User: The target is a DUF1440 domain-containing protein from a Gemmatimonadales bacterium, possibly just one domain of it.

Target sequence: MNAEPRPLGVATAALTGALAGLAGAAAVTTANGIEQKLFLPVEEPLEIEPILVVETEARKAGHPISKPAAWAAGMGAHLAYSALWGAIYGVVQNRLRLPHALHGLVYGELIWALNYPKRGILPRRGILPPATERPRAKALIPLGTHAVFGLATAAAFDALSGGNGRRY

Starting minibinder, 72 residues: SKREEIWKKYLKKLKKAIKKAKKAIKKAKDAGASKREVTLIAIAALLYIQFITYDYWYEEDLEEEKEAEEEQ

Modelled complex:
Amino acid sequence: MNAEPRPLGVATAALTGALAGLAGAAAVTTANGIEQKLFLPVEEPLEIEPILVVETEARKAGHPISKPAAWAAGMGAHLAYSALWGAIYGVVQNRLRLPHALHGLVYGELIWALNYPKRGILPRRGILPPATERPRAKALIPLGTHAVFGLATAAAFDALSGGNGRRY
Amino acid sequence: SKREEIWKKYLKKLKKAIKKAKKAIKKAKDAGASKREVTLIAIAALLYIQFITYDYWYEEDLEEEKEAEEEQ
């Protein structure tokens, strides 16, 4: 009697996905820094969204935050947010067993769609203008970095899971 | 300019980190490391790159503020 391969346990898929999301976070950070330096004017200040989030939310809450604290918290938030999305990716991929590159790319752009359009989290929280109201380069850079996040997370999850998260 | 020096310093650190990661991965593969083990080494290297990139961003931000104050 032959037993079909079983998917990972839910906790293992989530933990493996969280580790994969950390790879995605680092890939995004590197890609974002390079993209801004290559495609924006040299005088343009760097725009680092996790830090903008922390600074904006702290100001709204009436709790001023020092620059070093905002930068530490911003990096921590970036890693935590990416690990969370990675964990969700891992659980979903482990269950659905989709082509991992396609799922990763679509997943990254879905996260973009939750945050950047007019009704997304970033404009609604007053952190950034809607993507459609920004200069083209500033609007397109996050699309590229979210593709990078999704693809890097998917590749890392596949490698860590030994392929157990894809269809037999 | 000073910002160009900060950027070039970062790129040098980044290239060095990538080179070290490639060497560590090759060494692990030659020693028979599993795909999982190689991937963990890669993730560790990426996290190091994450930290040096944030250090660059912080240094760049301080310089941007300094330049803005001097142009008053």

How does the binder sit?

Advisor: All structures and binding effects here are computed, not measured. The binder's second helix makes most of the contact. Its T39, L40 and I43 gather around target L160, Q50 hydrogen-bonds to target T29, and Y54, W57 and Y58 cover a patch including target M75 and W71. Binder E60 forms a salt bridge with target K37, binder D61 and E65 pair with target K67, and binder E64 hydrogen-bonds to the backbone of target loop residue L46. From the first helix, W7 rests against target I34 and K37, and L14 against target T30.

User: What does K35R+L62F do to the binder?

Advisor: Predicted affinity is essentially unchanged, so the start remains the working design. R35 keeps the lysine's contact with target A159 and adds a salt bridge to target D158, but nearby target R166 may offset that attraction. F62 only grazes target K67, which the leucine lay against.

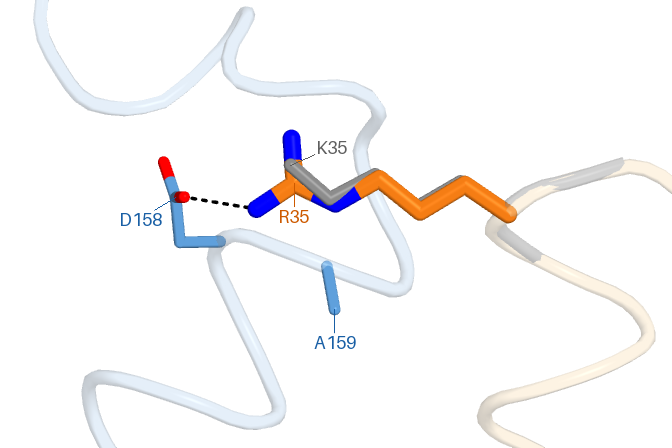
Binder swap K35R beside target D158 and A159, with the old side chain gray, the new one orange and target residues blue. Dashes in these pictures mark polar contacts in a single prediction; only those that persist from model to model count as bonds in the text.

User: And Y54A+E64I?

Advisor: The predicted effect is strongly negative. Alanine still touches target M75 but cannot reach target T29 as the ring did. Isoleucine's side chain cannot hydrogen-bond, so position 64 loses its link to the target L46 backbone. Binder Q50 also loses its bond to target T29. Either swap could be responsible.

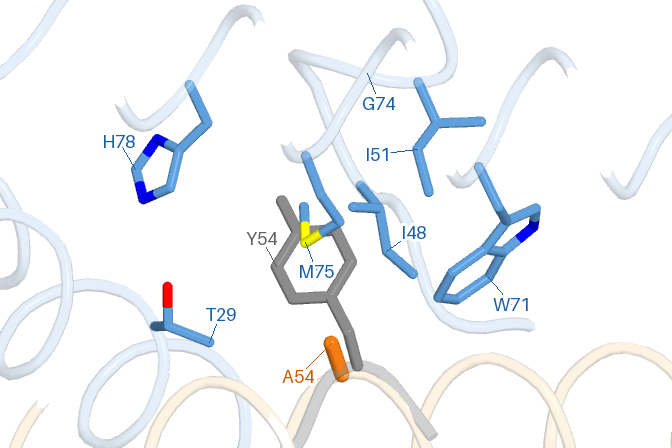
Binder Y54A among target T29, W71 and M75.

User: What about L47I+L62T?

Advisor: Binding is predicted to stay about level. I47 settles against target L22, which the leucine only brushed, and T62 hydrogen-bonds to target K67. These added contacts bring no clear benefit, and neither swap is kept.

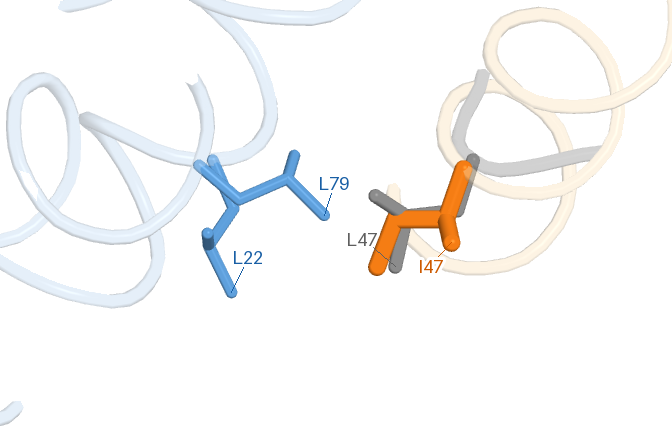
Binder L47I near target L22 and L79.

User: How does I43M+E64D fare?

Advisor: Predicted affinity is much lower. M43 retains target A23 and L160 and also reaches L19. D64 keeps the negative charge and the contact with target P45, but loses the bond to the target L46 backbone. Its shorter reach is a plausible cause, though methionine may carry a cost of its own.

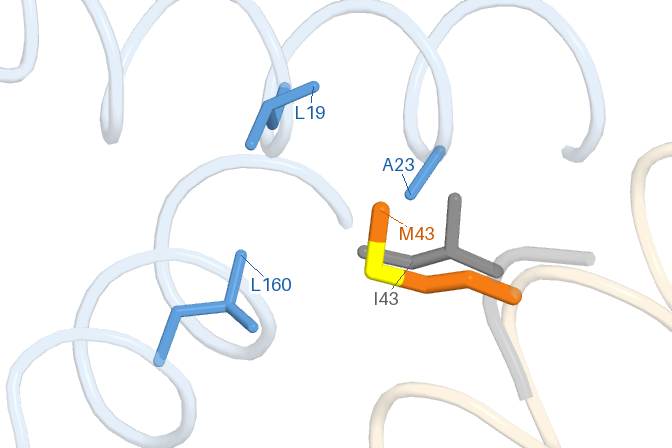
Binder I43M with target L19, A23 and L160.

User: What happens with L14V+D61E?

Advisor: The predicted effect is neutral, and the working design stands. The shorter V14 falls away from target T30, suggesting that contact matters little. E61 does what aspartate did, pairing with target K67 and lying against target W71.

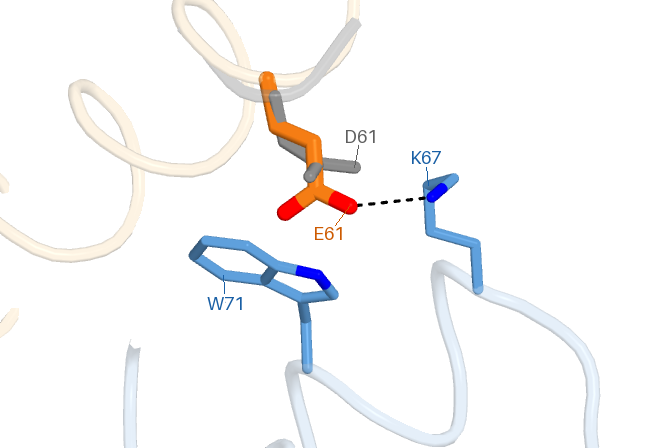
Binder D61E beside target K67 and W71.

User: And Q50G+E64I?

Advisor: This variant is predicted to diminish binding. Glutamine lay across target A26, T29 and L79 and hydrogen-bonded to T29. Glycine has no side chain to do either, and generally destabilizes helices. I64 touches target P45 but lacks the backbone bond, so both swaps remove a polar link.

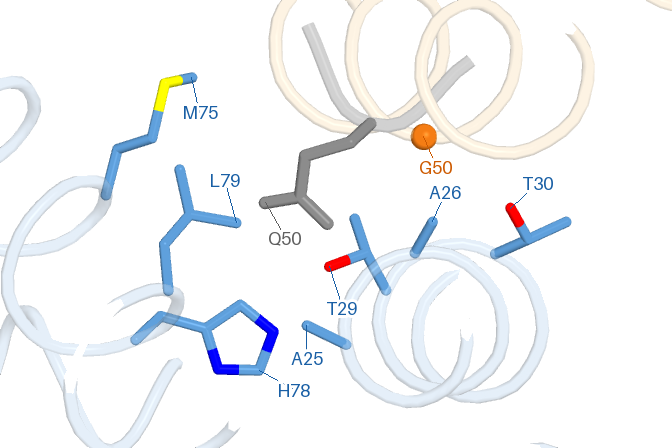
Binder Q50G near target A26, T29 and L79.

User: What does R36I+L46M give?

Advisor: Little changes in predicted affinity, and neither swap carries forward. I36 makes a nonpolar contact with target L160, which arginine barely reached. Binder M46 keeps target A23 and A26 and extends to A27, so this alanine-lined surface seems to accept either hydrophobic side chain.

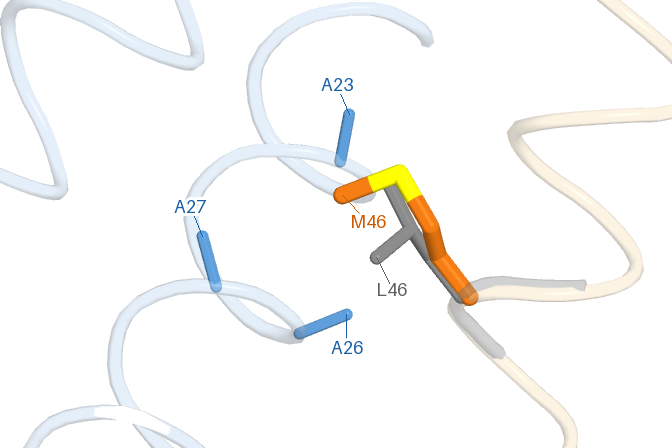
Binder L46M against target A23, A26 and A27.

User: And K35L+E60D?

Advisor: The predicted effect is again about nil. L35 rests on target A159 as lysine did. D60 still touches target L46 but loses the salt bridge with target K37, which suggests that this charge pair is dispensable here.

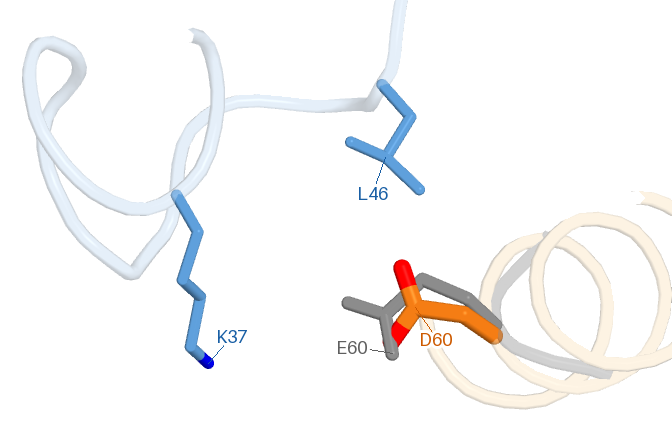
Binder E60D with target K37 and L46.

User: What about W57Q+L62E?

Advisor: This pair is predicted to boost binding and becomes the working design. Tryptophan spread over target T29, G33, L46, I48 and W71. The smaller glutamine keeps G33 and I48 and adds a hydrogen bond to target N32, while binder Y54 gains one to the target W71 backbone. E62 only skims target K67. The polar partner for N32 is an appealing explanation, but neither swap appears alone.

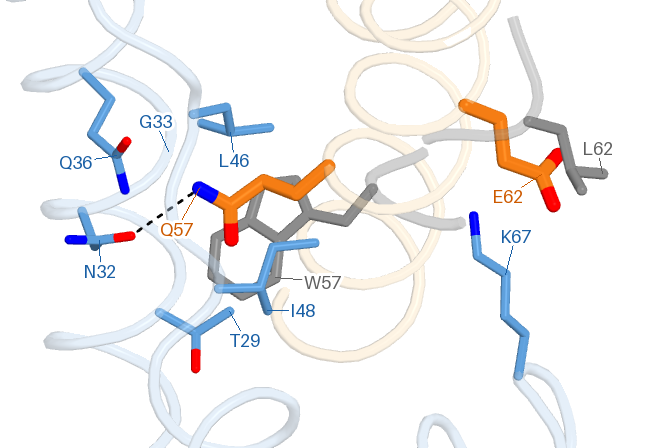
Binder W57Q+L62E with target N32, G33, I48 and K67.

User: From there, what does R36L+E64R do?

Advisor: Predicted affinity is lower. In the working design, binder R36 hydrogen-bonds to the target L160 backbone, which leucine's side chain cannot do. R64 reverses the charge and trades the target L46 backbone bond for bonds to the backbone of target P41 and E44. These apparently do not make up for what the variant loses.

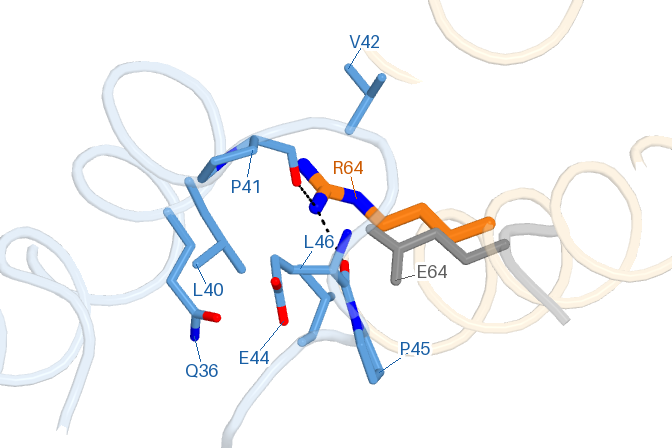
Binder E64R beside target P41, E44 and L46.

User: And R36M+E64L?

Advisor: The predicted effect is negative. M36 lies against target L160 and L64 against target E43, but both positions give up their backbone hydrogen bonds. Nonpolar contact seems a poor substitute at one or both sites.

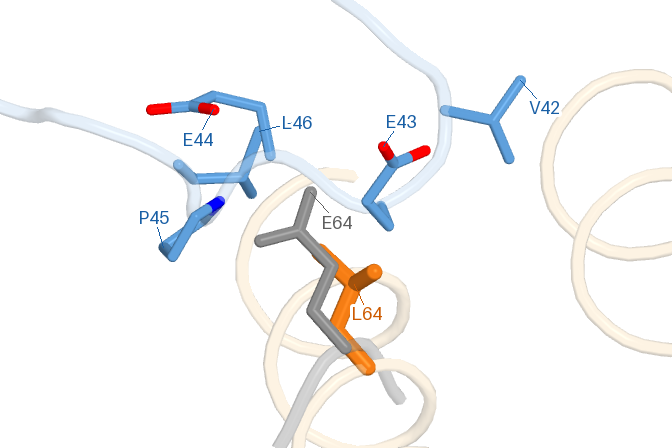
Binder E64L along the target loop from V42 to L46.

User: How about K35V+Q50I?

Advisor: Binding is predicted to weaken. V35 sits against target A159, which lysine now scarcely meets. I50 touches target A25, A26 and M75 but loses T29 and its hydrogen bond. Since position 35 tolerated other swaps, position 50 is the likelier cause.

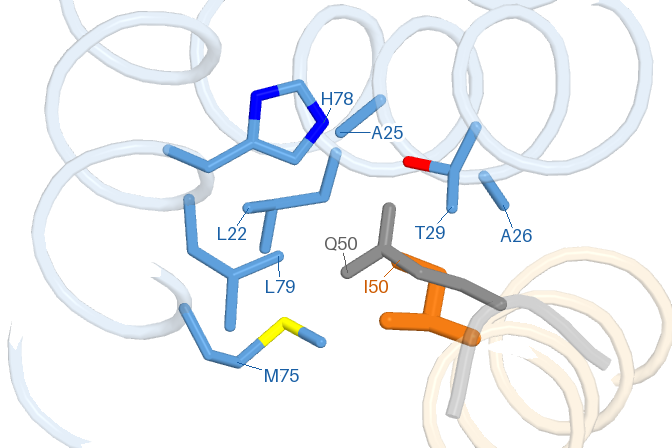
Binder Q50I among target A25, A26, T29 and M75.

User: What comes of Q50V+E62W?

Advisor: Predicted affinity is far lower. V50 keeps target A26 and M75 but loses T29, and binder Y54 loses its bonds to the backbone of target W71 and M75. W62, like glutamate, hardly engages target K67. The lost polar links may explain the drop, though tryptophan's share is unknown.

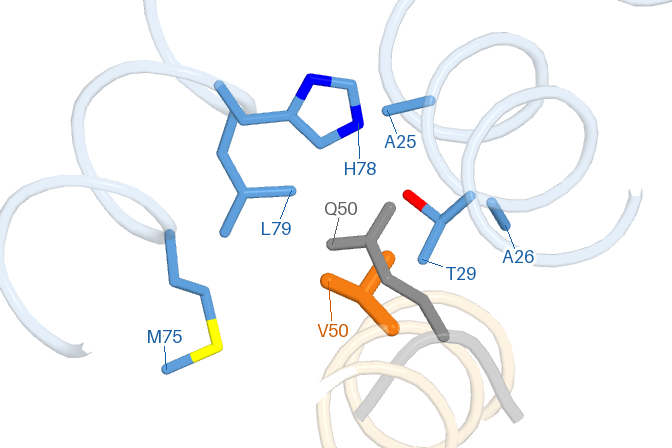
Binder Q50V near target A26, T29 and M75.

User: And R3Q+Y58F?

Advisor: Together they are predicted to diminish binding. R3 only brushed target K37 and V42, and Q3 makes no lasting contact. F58 lacks the hydroxyl but still lies against target K67 and W71. Elsewhere, binder I43, T53 and Q57 lose some contact, but the swapped residues' own contacts do not explain the result.

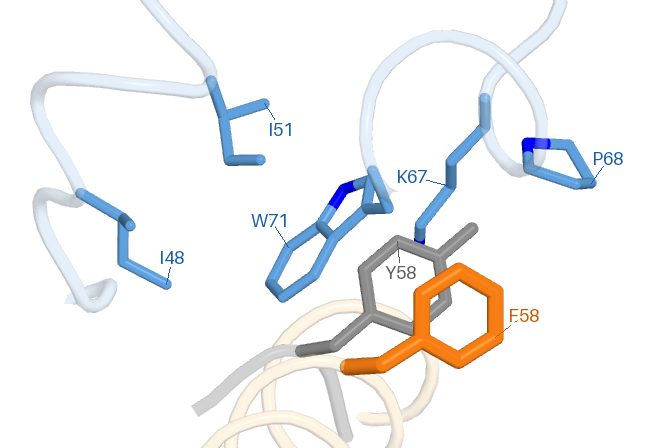
Binder Y58F beside target K67 and W71.

User: What does Q57Y+D61Q do?

Advisor: The predicted effect is positive, making this the working design. Y57 preserves the hydrogen bond to target N32, adds one to the target T29 backbone, and lies against target T29, L46 and I48. Tyrosine thus seems to combine tryptophan's ring contact with glutamine's polarity. Q61 also settles against target I48, which aspartate had only grazed, so the credit may be shared.

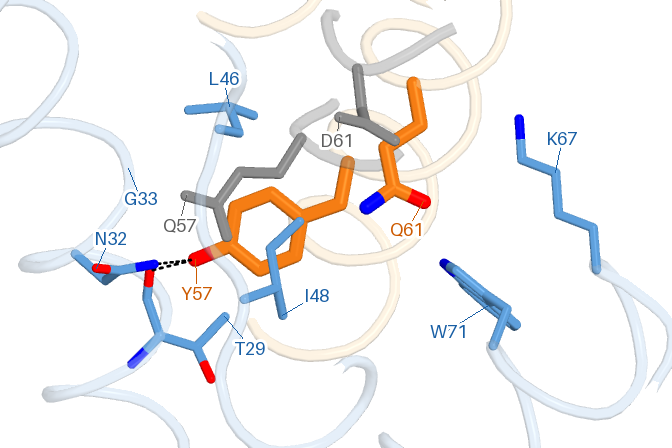
Binder Q57Y+D61Q with target T29, N32, L46 and I48.

User: And Y10F+E64I on top of that?

Advisor: Predicted affinity is lower. F10 loses the tyrosine's faint contact with target T30. I64 keeps target P45 but gives up the bond to the target L46 backbone, and binder E60 loses its salt bridge to target K37. The recurring loss at position 64 is the likelier explanation.

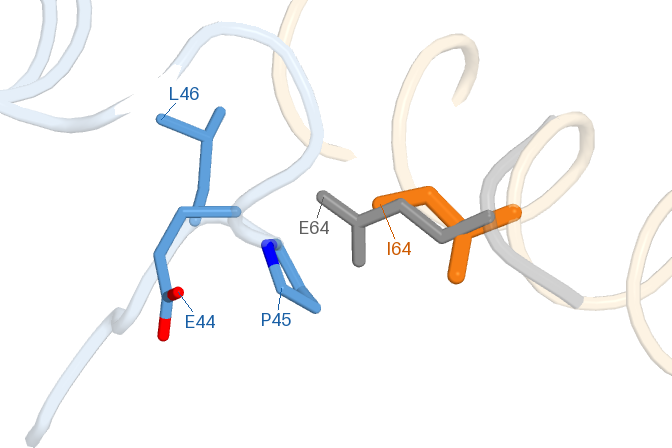
Binder E64I beside target E44, P45 and L46.

User: What about Q50E+T53I?

Advisor: This variant is predicted to diminish binding sharply. E50 still hydrogen-bonds to target T29, but loses target L79 and puts a charge in largely nonpolar surroundings, where shedding water is probably costly. I53 keeps target T29 and adds T30, while binder W7 loses target G33 and I34. The bulkier isoleucine may therefore contribute too.

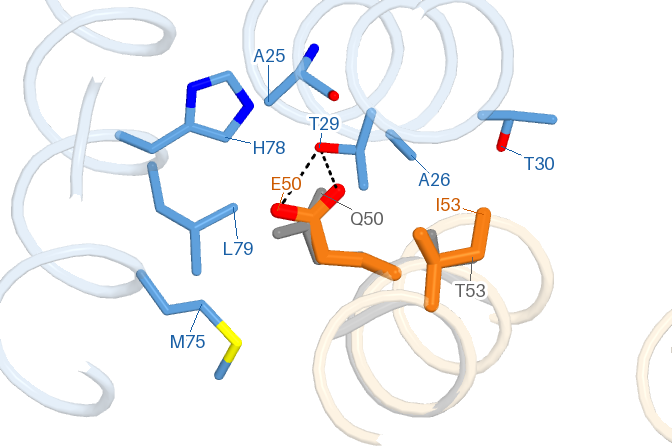
Binder Q50E+T53I among target A26, T29, T30 and L79.

User: Which design comes out best, and what does this target want?

Advisor: The best carries W57Y+D61Q+L62E relative to the start, with higher predicted affinity and a confidently modelled interface.

Final sequence: SKREEIWKKYLKKLKKAIKKAKKAIKKAKDAGASKREVTLIAIAALLYIQFITYDYYYEEQEEEEKEAEEEQ

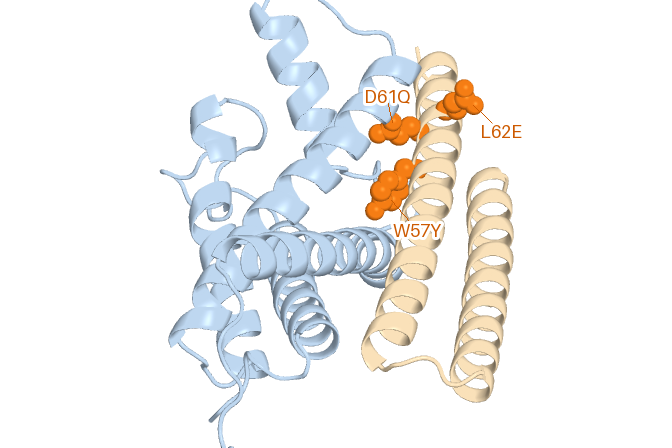
The whole final complex, with the target pale blue, the binder pale orange and side chains that differ from the start as orange spheres.

The predictions favor a helix that combines nonpolar contact with well-placed hydrogen bonds. At binder position 57, they favor a side chain that can bond to target N32, with tyrosine also covering target T29, L46 and I48, alongside Q61. At 50 they favor neutral glutamine, bonded to target T29, and at 64 glutamate, long enough to reach the target L46 backbone. Every variant replacing Q50 or E64 has lower predicted affinity, though each includes a second swap.

Binder Y54 and Y58 supply aromatic cover around target M75 and W71, and L40, I43 and L46 supply nonpolar contact from target L160 to A26. Binder positions 14, 35, 47 and 60 look more forgiving. The predictions argue against glycine, branched hydrophobic residues or an acid at 50, against shortening E64, reversing its charge or making it nonpolar, and more tentatively against removing the ring at 54. Extra contact alone does not reliably raise predicted affinity.